Q: The target is a DUF3145 domain-containing protein from Actinomycetes, with this sequence: MTQGVLYVHSAPRALTPHIEWAASGVLSVPARIRWEDQPVGRGLQRAEMTWRGREDTGARLVSALRGMHEVRFEVTQESTAAVDGARWSCTPELGIHHAATDHAGNIVLTEDHVRGCMERAGDDPAALRRELGIALGSPWDEDLEIYRHAGEGVPMRWLHRVS

The starting binder is this nanobody, numbered sequentially along its chain: QVQLVESGGGSVQAGGSLRLSCAASGKTYSLFAMGWFRQAPGKEREGVAALRRFARSTYYADSVKGRFTVSLDNAKNTVYLQMNSLKPEDTALYYCAAKRGFSLKVEDEGYYNYWGQGTQVTVSA

Structure prediction before any mutation:
């Protein structure tokens, strides 16, 4: 048994019952999601839901939601003695980023992943920075940041500075 | 690279109030949670209060529930700790901490990536 969080950073209001239905199916219990307005855009909703389940639950939540093209979401799964933690991020523009996490939830990269980044970048430092950034999920973090904080009293100029 | 700077510590009589501030600077866009820890002389450091940056869930140690309130101003990347009804037992060095990892365990100091230098709070009888 493990636990985690589903973060729906942005979803059209019309999709919120579908997200609840999909999550309920994965969790085998009614998913009681508390939706609130996402001020980044008209008709958008956001939510956060903690969950408990088997160690395949995070992946199953991602699989259930990935077909909803206008949804921006993250899933976290905490490690157990048997299985590393995991983190997924999904945006319509970038698709899915997936990485293992340590017991504190920090992203970890395997030796092979890092070697792959180095091989693809060759002798180009800018390409290496880009490859490692992608591996760490930085483009997804940058895209999602405005959705994470919208409507919390944050001026638009502050949101631009974050990028 | 995140830097945390605490302020607002000081001396106060029992029953009084203080408000601590912790400003975060640098590359803060991936921070998941911020919180407050404290260490009295000769004791282990303990979690006091924490919140997740983009969720409304908060954590409070049992010894401070109802007296302390943690809040966040995302525009300033600043977390606050409002401490009311202070007791001599609250005397400690108070640290701000920030966490990038998305673990639900926000009370465990071992999960925090960045730490401030601390601000002293002294409560006299």
């Amino acid at each position: 048994m493990t636990q985690g969080v589903l973060y729906v950073h942005s979803a059209p209001r019309a999709l919120t019952p579908h997200i609840e239905w999909a999550a309920s199916g994965v969790l085998s219990v009614p998913a009681r999601i508390r939706w609130e307005d996402q001020p980044v855009g008209r008709g958008l909703q956001r939510a956060e839901m903690t969950w408990r389940g088997r160690e395949d639950t995070g992946a199953r939540l991602v699989s259930a939601l990935r077909g909803m093209h206008e949804v921006r979401f993250e899933v976290t799964q905490e490690s157990t003695a048997a299985v590393d933690g995991a983190r997924w991020s999904c945006t319509p523009e970038l698709g899915i980023h997936h990485a293992a996490t340590d017991h504190a939830g920090n992203i970890v990269l395997t030796e092979d992943h890092v070697r792959g980044c180095m091989e693809r970048a060759g002798d180009d430092p800018a390409a290496l920075r880009r490859e490692l950034g992608i591996a760490l999920g930085s483009p997804w973090d940058e895209d999602l940041e405005i959705y994470r904080h919208a409507g919390e009293g944050v001026p638009m100029r502050w949101l631009h500075r974050v990028s | 690279q995140v830097q945390l700077v605490e302020s607002g510590g000081g001396s106060v009589q029992a029953g009084g109030s203080l408000r601590l501030s912790c400003a975060a600077s640098g590359k803060t866009y991936s921070l998941f949670a911020m919180g407050w820890f404290r260490q009295a002389p000769g004791k282990e450091r303990e979690g006091v209060a924490a919140l997740r940056r983009f969720a409304r869930s908060t954590y409070y140690a049992d010894s401070v529930k109802g007296r302390f309130t943690v809040s966040l101003d995302n525009a300033k990347n600043t977390v606050y700790l409002q401490m009311n009804s202070l007791k001599p037992e609250d005397t400690a060095l108070y640290y701000c901490a920030a966490k990038r990892g998305f673990s639900l365990k926000v009370e465990d100091e071992g999960y925090y990536n960045y730490w401030g230098q601390g601000t002293q709070v002294t409560v006299s009888a």

A: Every structure here is computed, and each gain, loss or lack of change is an estimate rather than a measurement.

Q: What do F102V and D108E, both in the binder's CDR3, do?

A: The variant is expected to be a much stronger binder and becomes the running best. Like the phenylalanine before it, Val102 rests against the target's Thr76 and Arg87 and forms a backbone hydrogen bond with Gly105, but it trades side-chain contact with Tyr7 for Gly105. Binder Phe54 gains target Glu74, while binder Arg52 loses its salt bridge to Glu48. Position 108 makes no lasting contact either way, so valine's compact fit is a plausible cause, though not an isolated one.

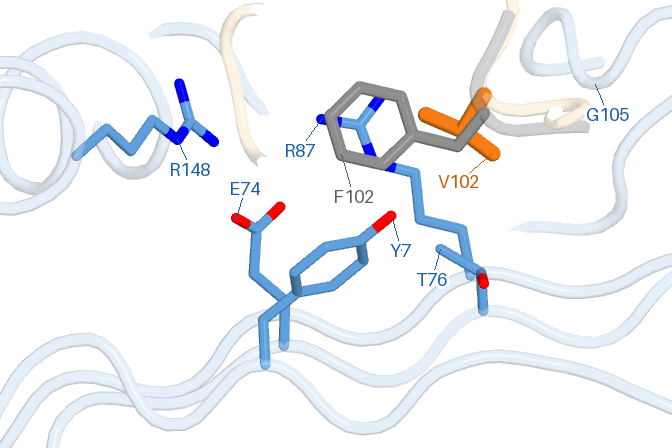
F102V, with the old side chain gray, the new one orange and target residues, including Tyr7, Thr76, Arg87 and Gly105, blue. In every panel, a dashed line is a polar contact in that particular model; only those that persist from model to model count as bonds in the text.

Q: What about Y29R in CDR1, with S103E and L104K?

A: They are predicted to be very harmful, leaving no reliable placement of the binder. In the running best, Tyr29 lies along the target's acidic Asp141, Glu142 and Glu145, Ser103 hydrogen-bonds through its backbone to target Ala104, and Leu104 meets target Val5. Arginine looks suited to the acidic patch, but losing the ring or adding charges in CDR3 may cost more.

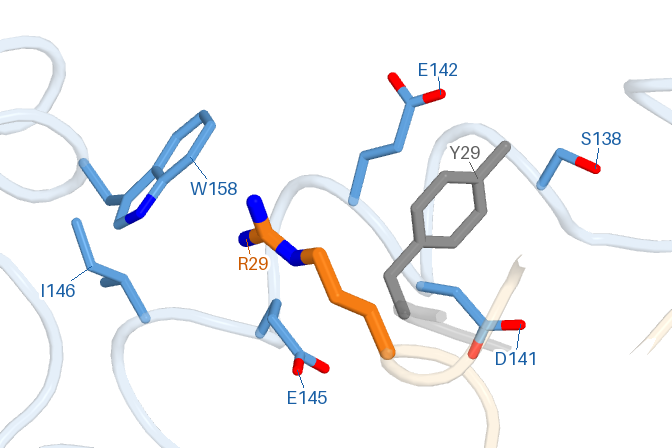
Y29R beside target Asp141, Glu142 and Glu145.

Q: How do S30Y, R100Q and G101A fare?

A: This variant scores far below the running best, and its binding position is uncertain. The binder's Ser30 only grazed target Asp141, and its Arg100 only grazed Arg87 and Asn106. Gly101, however, made a backbone hydrogen bond to target Asn106, and even a methyl group might disturb that close approach.

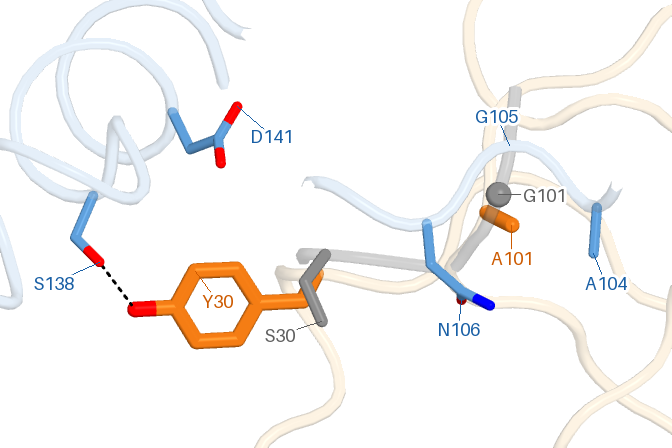
G101A and S30Y with target Ala104, Gly105, Asn106 and Asp141.

Q: And S103K with L104I?

A: The pair is predicted to diminish binding sharply, and no dependable complex emerges. Lysine replaces the small serine beside target Ala104, while isoleucine brings branching close to the backbone where leucine met target Val5. Either could unsettle this stretch of CDR3.

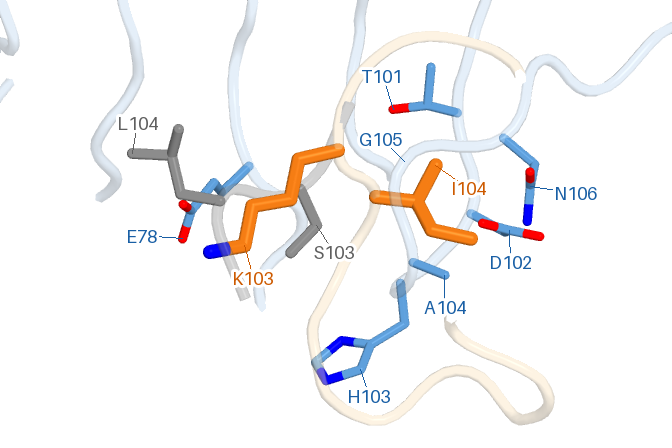
S103K and L104I laid onto the earlier design's pose, near target Glu78 and the stretch from Thr101 to Asn106.

Q: What happens with L51Y and F54W in CDR2, plus E107F in CDR3?

A: The result is a better predicted binder and the new running best. Trp54 keeps phenylalanine's contacts with the target's Tyr7, Glu74 and Arg148 and adds Arg87, probably because its broader ring spans more surface and suits flat arginine side chains. Tyr51 just brushes target Glu152, and position 107 stays out of steady contact. Binder Arg52 also regains Glu48 and hydrogen-bonds to Tyr7, so the gain may have several sources.

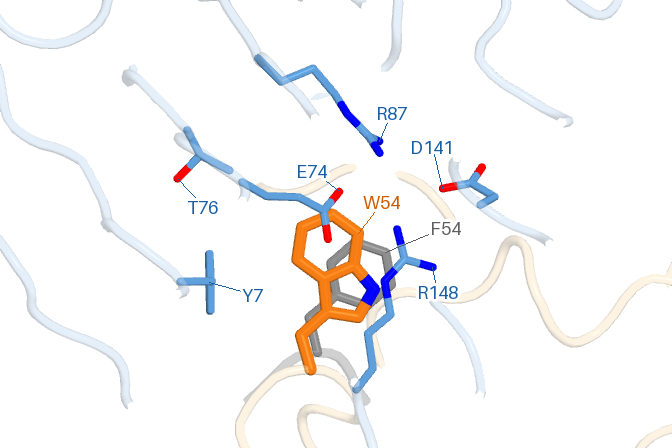
F54W among target Tyr7, Glu74, Arg87 and Arg148.

Q: What comes of W54Y and G101L?

A: They yield a far poorer predicted binder, with no trustworthy arrangement on the target. Tyrosine offers less ring surface than tryptophan to the target's Tyr7 and arginines, and leucine adds bulk where glycine's backbone bonded to target Asn106. The two effects cannot be separated.

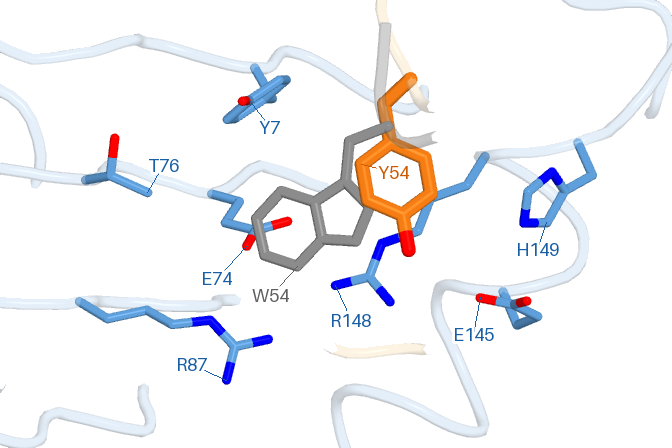
W54Y with target Tyr7, Glu74, Arg87 and Arg148.

Q: Suppose Y51L, W54F and V102F restore those starting residues?

A: That is predicted to be very harmful. Phe54 picks up the target's His9 but lacks Glu74 and Arg87, Phe102 keeps only the backbone bond at target Gly105, and Leu51 makes no steady contact. The binder shifts, and its framework Asn74 loses hydrogen bonding to target His149. At least one of the replaced residues seems to help seat it.

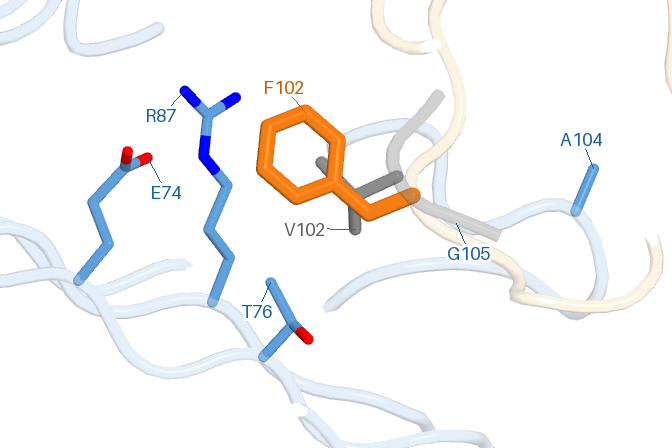
V102F near target Thr76, Arg87 and Gly105.

Q: How does R52N with G110E compare?

A: It scores above the running best and takes its place. Asn52 preserves the hydrogen bond to target Tyr7 but gives up the salt bridge to Glu48, which now hydrogen-bonds to binder Ser57. A short polar side chain thus appears sufficient here. Position 110 has no steady contact before or after, so any contribution from it is unexplained.

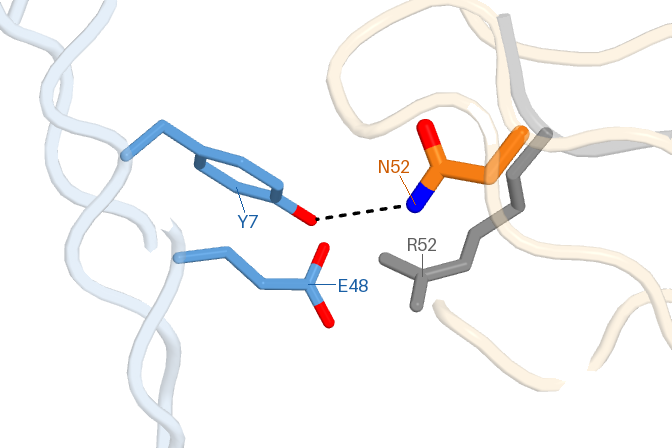
R52N with target Tyr7 and Glu48.

Q: What is the effect of R56P and N113D?

A: The variant is expected to be a much weaker binder. Arg56 formed a salt bridge with the target's Glu36 and lay against His149 and Arg46, despite the latter's like charge. Proline keeps none of this and may also constrain CDR2. Asp113 loses a faint contact with target Asn106, and elsewhere binder Phe32 leaves Tyr7 and Ser103 loses its backbone bond to Ala104.

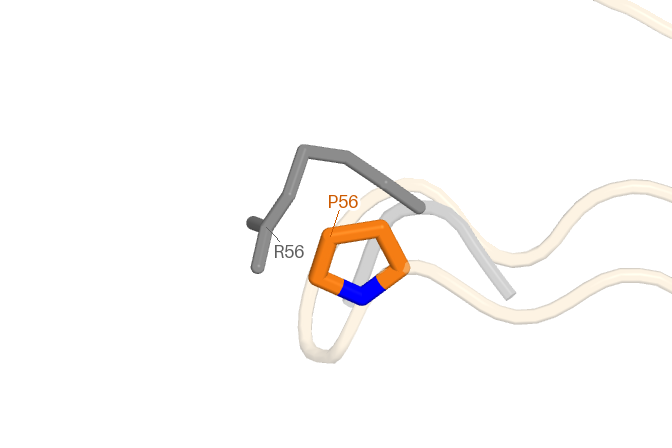
R56P, with the old binder laid onto the new pose and no target residue close enough to be drawn.

Q: What if W54F and V102F are made by themselves?

A: They are predicted to diminish binding. Phe54 loses the target's Arg87, while Phe102 retains Thr76, Arg87 and the Gly105 backbone bond and reaches Thr101 and Ile107. That extra reach does not rescue the variant, which suggests tryptophan and valine divide this surface better than a pair of phenylalanines.

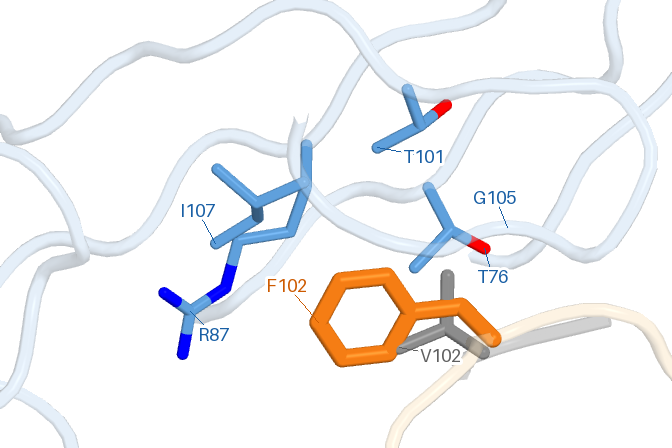
V102F among target Thr76, Arg87, Thr101, Gly105 and Ile107.

Q: And N52V together with G101L?

A: These are predicted to be very harmful, and the binder cannot be placed with confidence. Valine's side chain cannot make the hydrogen bond that Asn52 made to target Tyr7. Every variant so far that replaces binder Gly101 has lost a clear binding position, hinting at tight space near target Asn106, though other swaps were always present.

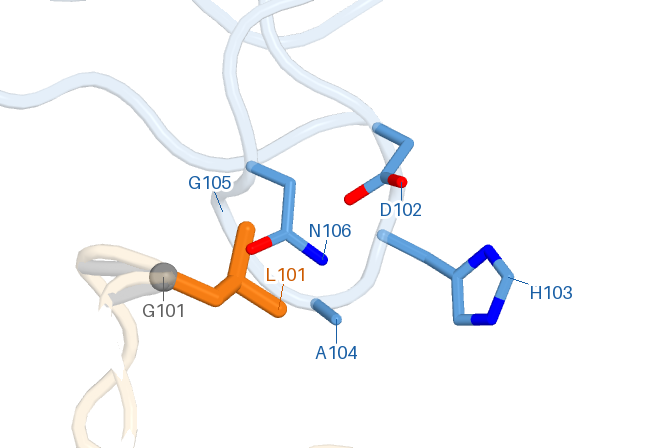
G101L laid onto the earlier design's pose, beside target Ala104, Gly105 and Asn106.

Q: Where do Y29F and V102R land?

A: They score far below the running best. Phe29 preserves tyrosine's contacts, making position 102 the likelier cause. Arg102 gains a salt bridge to the target's Asp141 and a backbone bond to Ala104, but sits close to the positive Arg87. Repulsion or crowding may outweigh those gains.

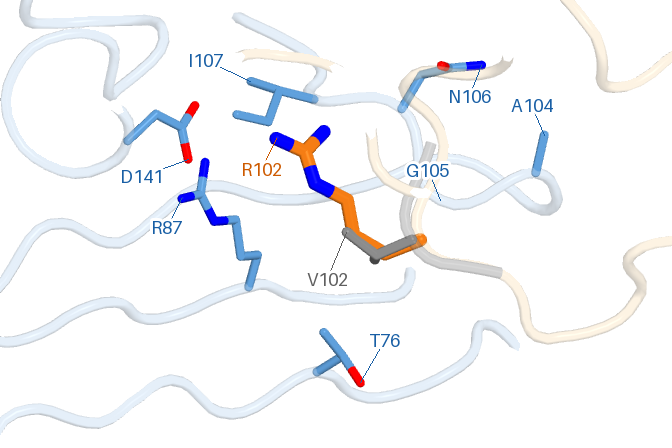
V102R with target Thr76, Arg87, Ala104 and Asp141.

Q: What about F32L and Y111I?

A: They make a much poorer predicted binder. Leu32 leaves the target's Tyr7 and only skims Arg87 and Arg148, while Ile111 keeps target Ala104 but loses His103. The binder moves, gaining CDR3 contacts with Gln3 and Glu78 but pulling its Tyr29 off the acidic patch. The lost rings may have held it in position.

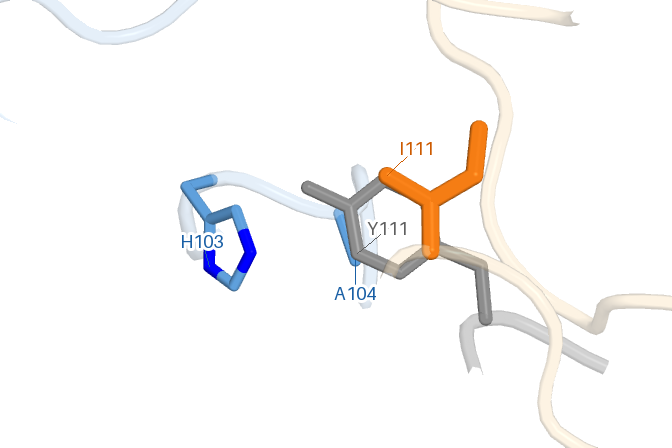
Y111I beside target His103 and Ala104.

Q: How do S103Y and Y111L turn out?

A: The variant is expected to be a weaker binder. Tyr103 spreads over the target's Glu78 and Thr101 to Gly105, hydrogen-bonding to Ser79, Thr101 and Asp102, so a large side chain can fit here. Yet serine's backbone bond to target Ala104 disappears, and Leu111 loses target His103. Those losses may matter more than the added surface.

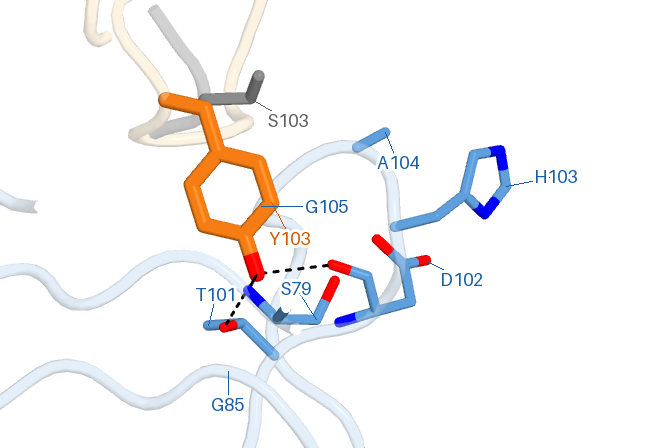
S103Y with target Ser79, Thr101, Asp102, His103 and Ala104.

Q: What do Y29F, W54G and V102F do?

A: Together they are predicted to diminish binding greatly, and the complex becomes uncertain. Phenylalanine at binder position 29 or 102 has been compatible with a defined complex before, so suspicion falls on Gly54, which removes the whole side chain that met the target's Tyr7, Glu74, Arg87 and Arg148.

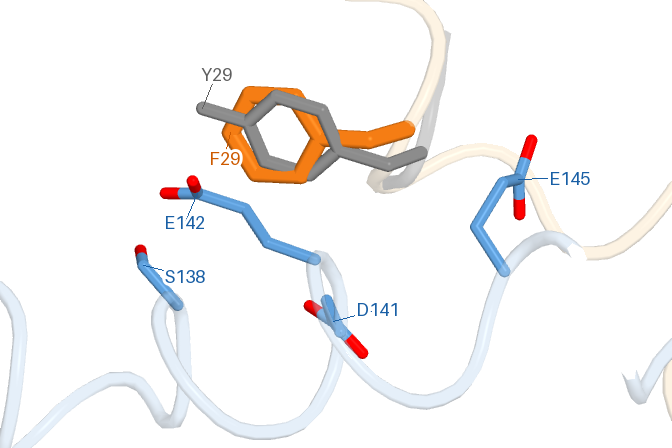
Y29F laid onto the earlier design's pose, near target Asp141, Glu142 and Glu145.

Q: Which design is best overall?

A: It carries L51Y, R52N, F54W, F102V, E107F, D108E and G110E, and is expected to be a much stronger binder than the start, with a confidently modelled interface. Its sequence is: QVQLVESGGGSVQAGGSLRLSCAASGKTYSLFAMGWFRQAPGKEREGVAAYNRWARSTYYADSVKGRFTVSLDNAKNTVYLQMNSLKPEDTALYYCAAKRGVSLKVFEEEYYNYWGQGTQVTVSA

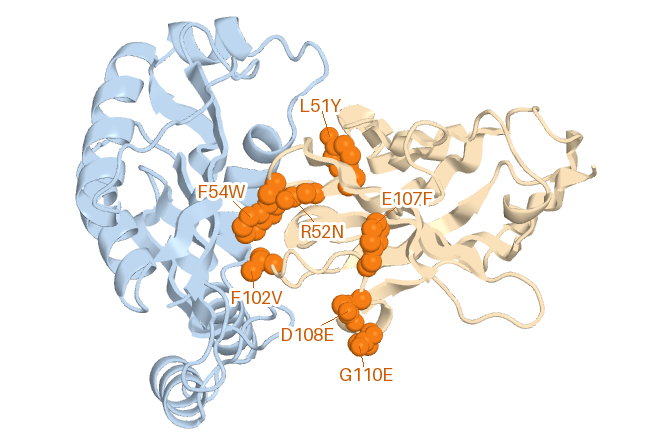
The whole final complex, with the target pale blue, the binder pale orange and side chains that differ from the start as orange spheres.

Q: What does this target want from a binder?

A: In CDR2, the predictions favor a broad ring, Trp54, against the target's Tyr7, Glu74, Arg87 and Arg148. Around it, binder Asn52 and Ser57 hydrogen-bond to Tyr7 and Glu48, and binder Arg53 and Arg56 pair with Glu145 and Glu36. Framework Asn74 holds target His149.

In CDR3, they favor Gly101, Val102 and Ser103, compact residues whose backbones bond to the target's Asn106, Gly105 and Ala104, followed by hydrophobic Leu104 against Val5. They also favor aromatic rings at binder positions 29, 32 and 111, which meet the acidic patch, Tyr7 and His103 respectively.

Although the swaps were never made singly, the predictions argue against shrinking those rings or Trp54, adding bulk or charge at binder positions 101 to 103, putting proline at 56, and placing a positive charge beside target Arg87.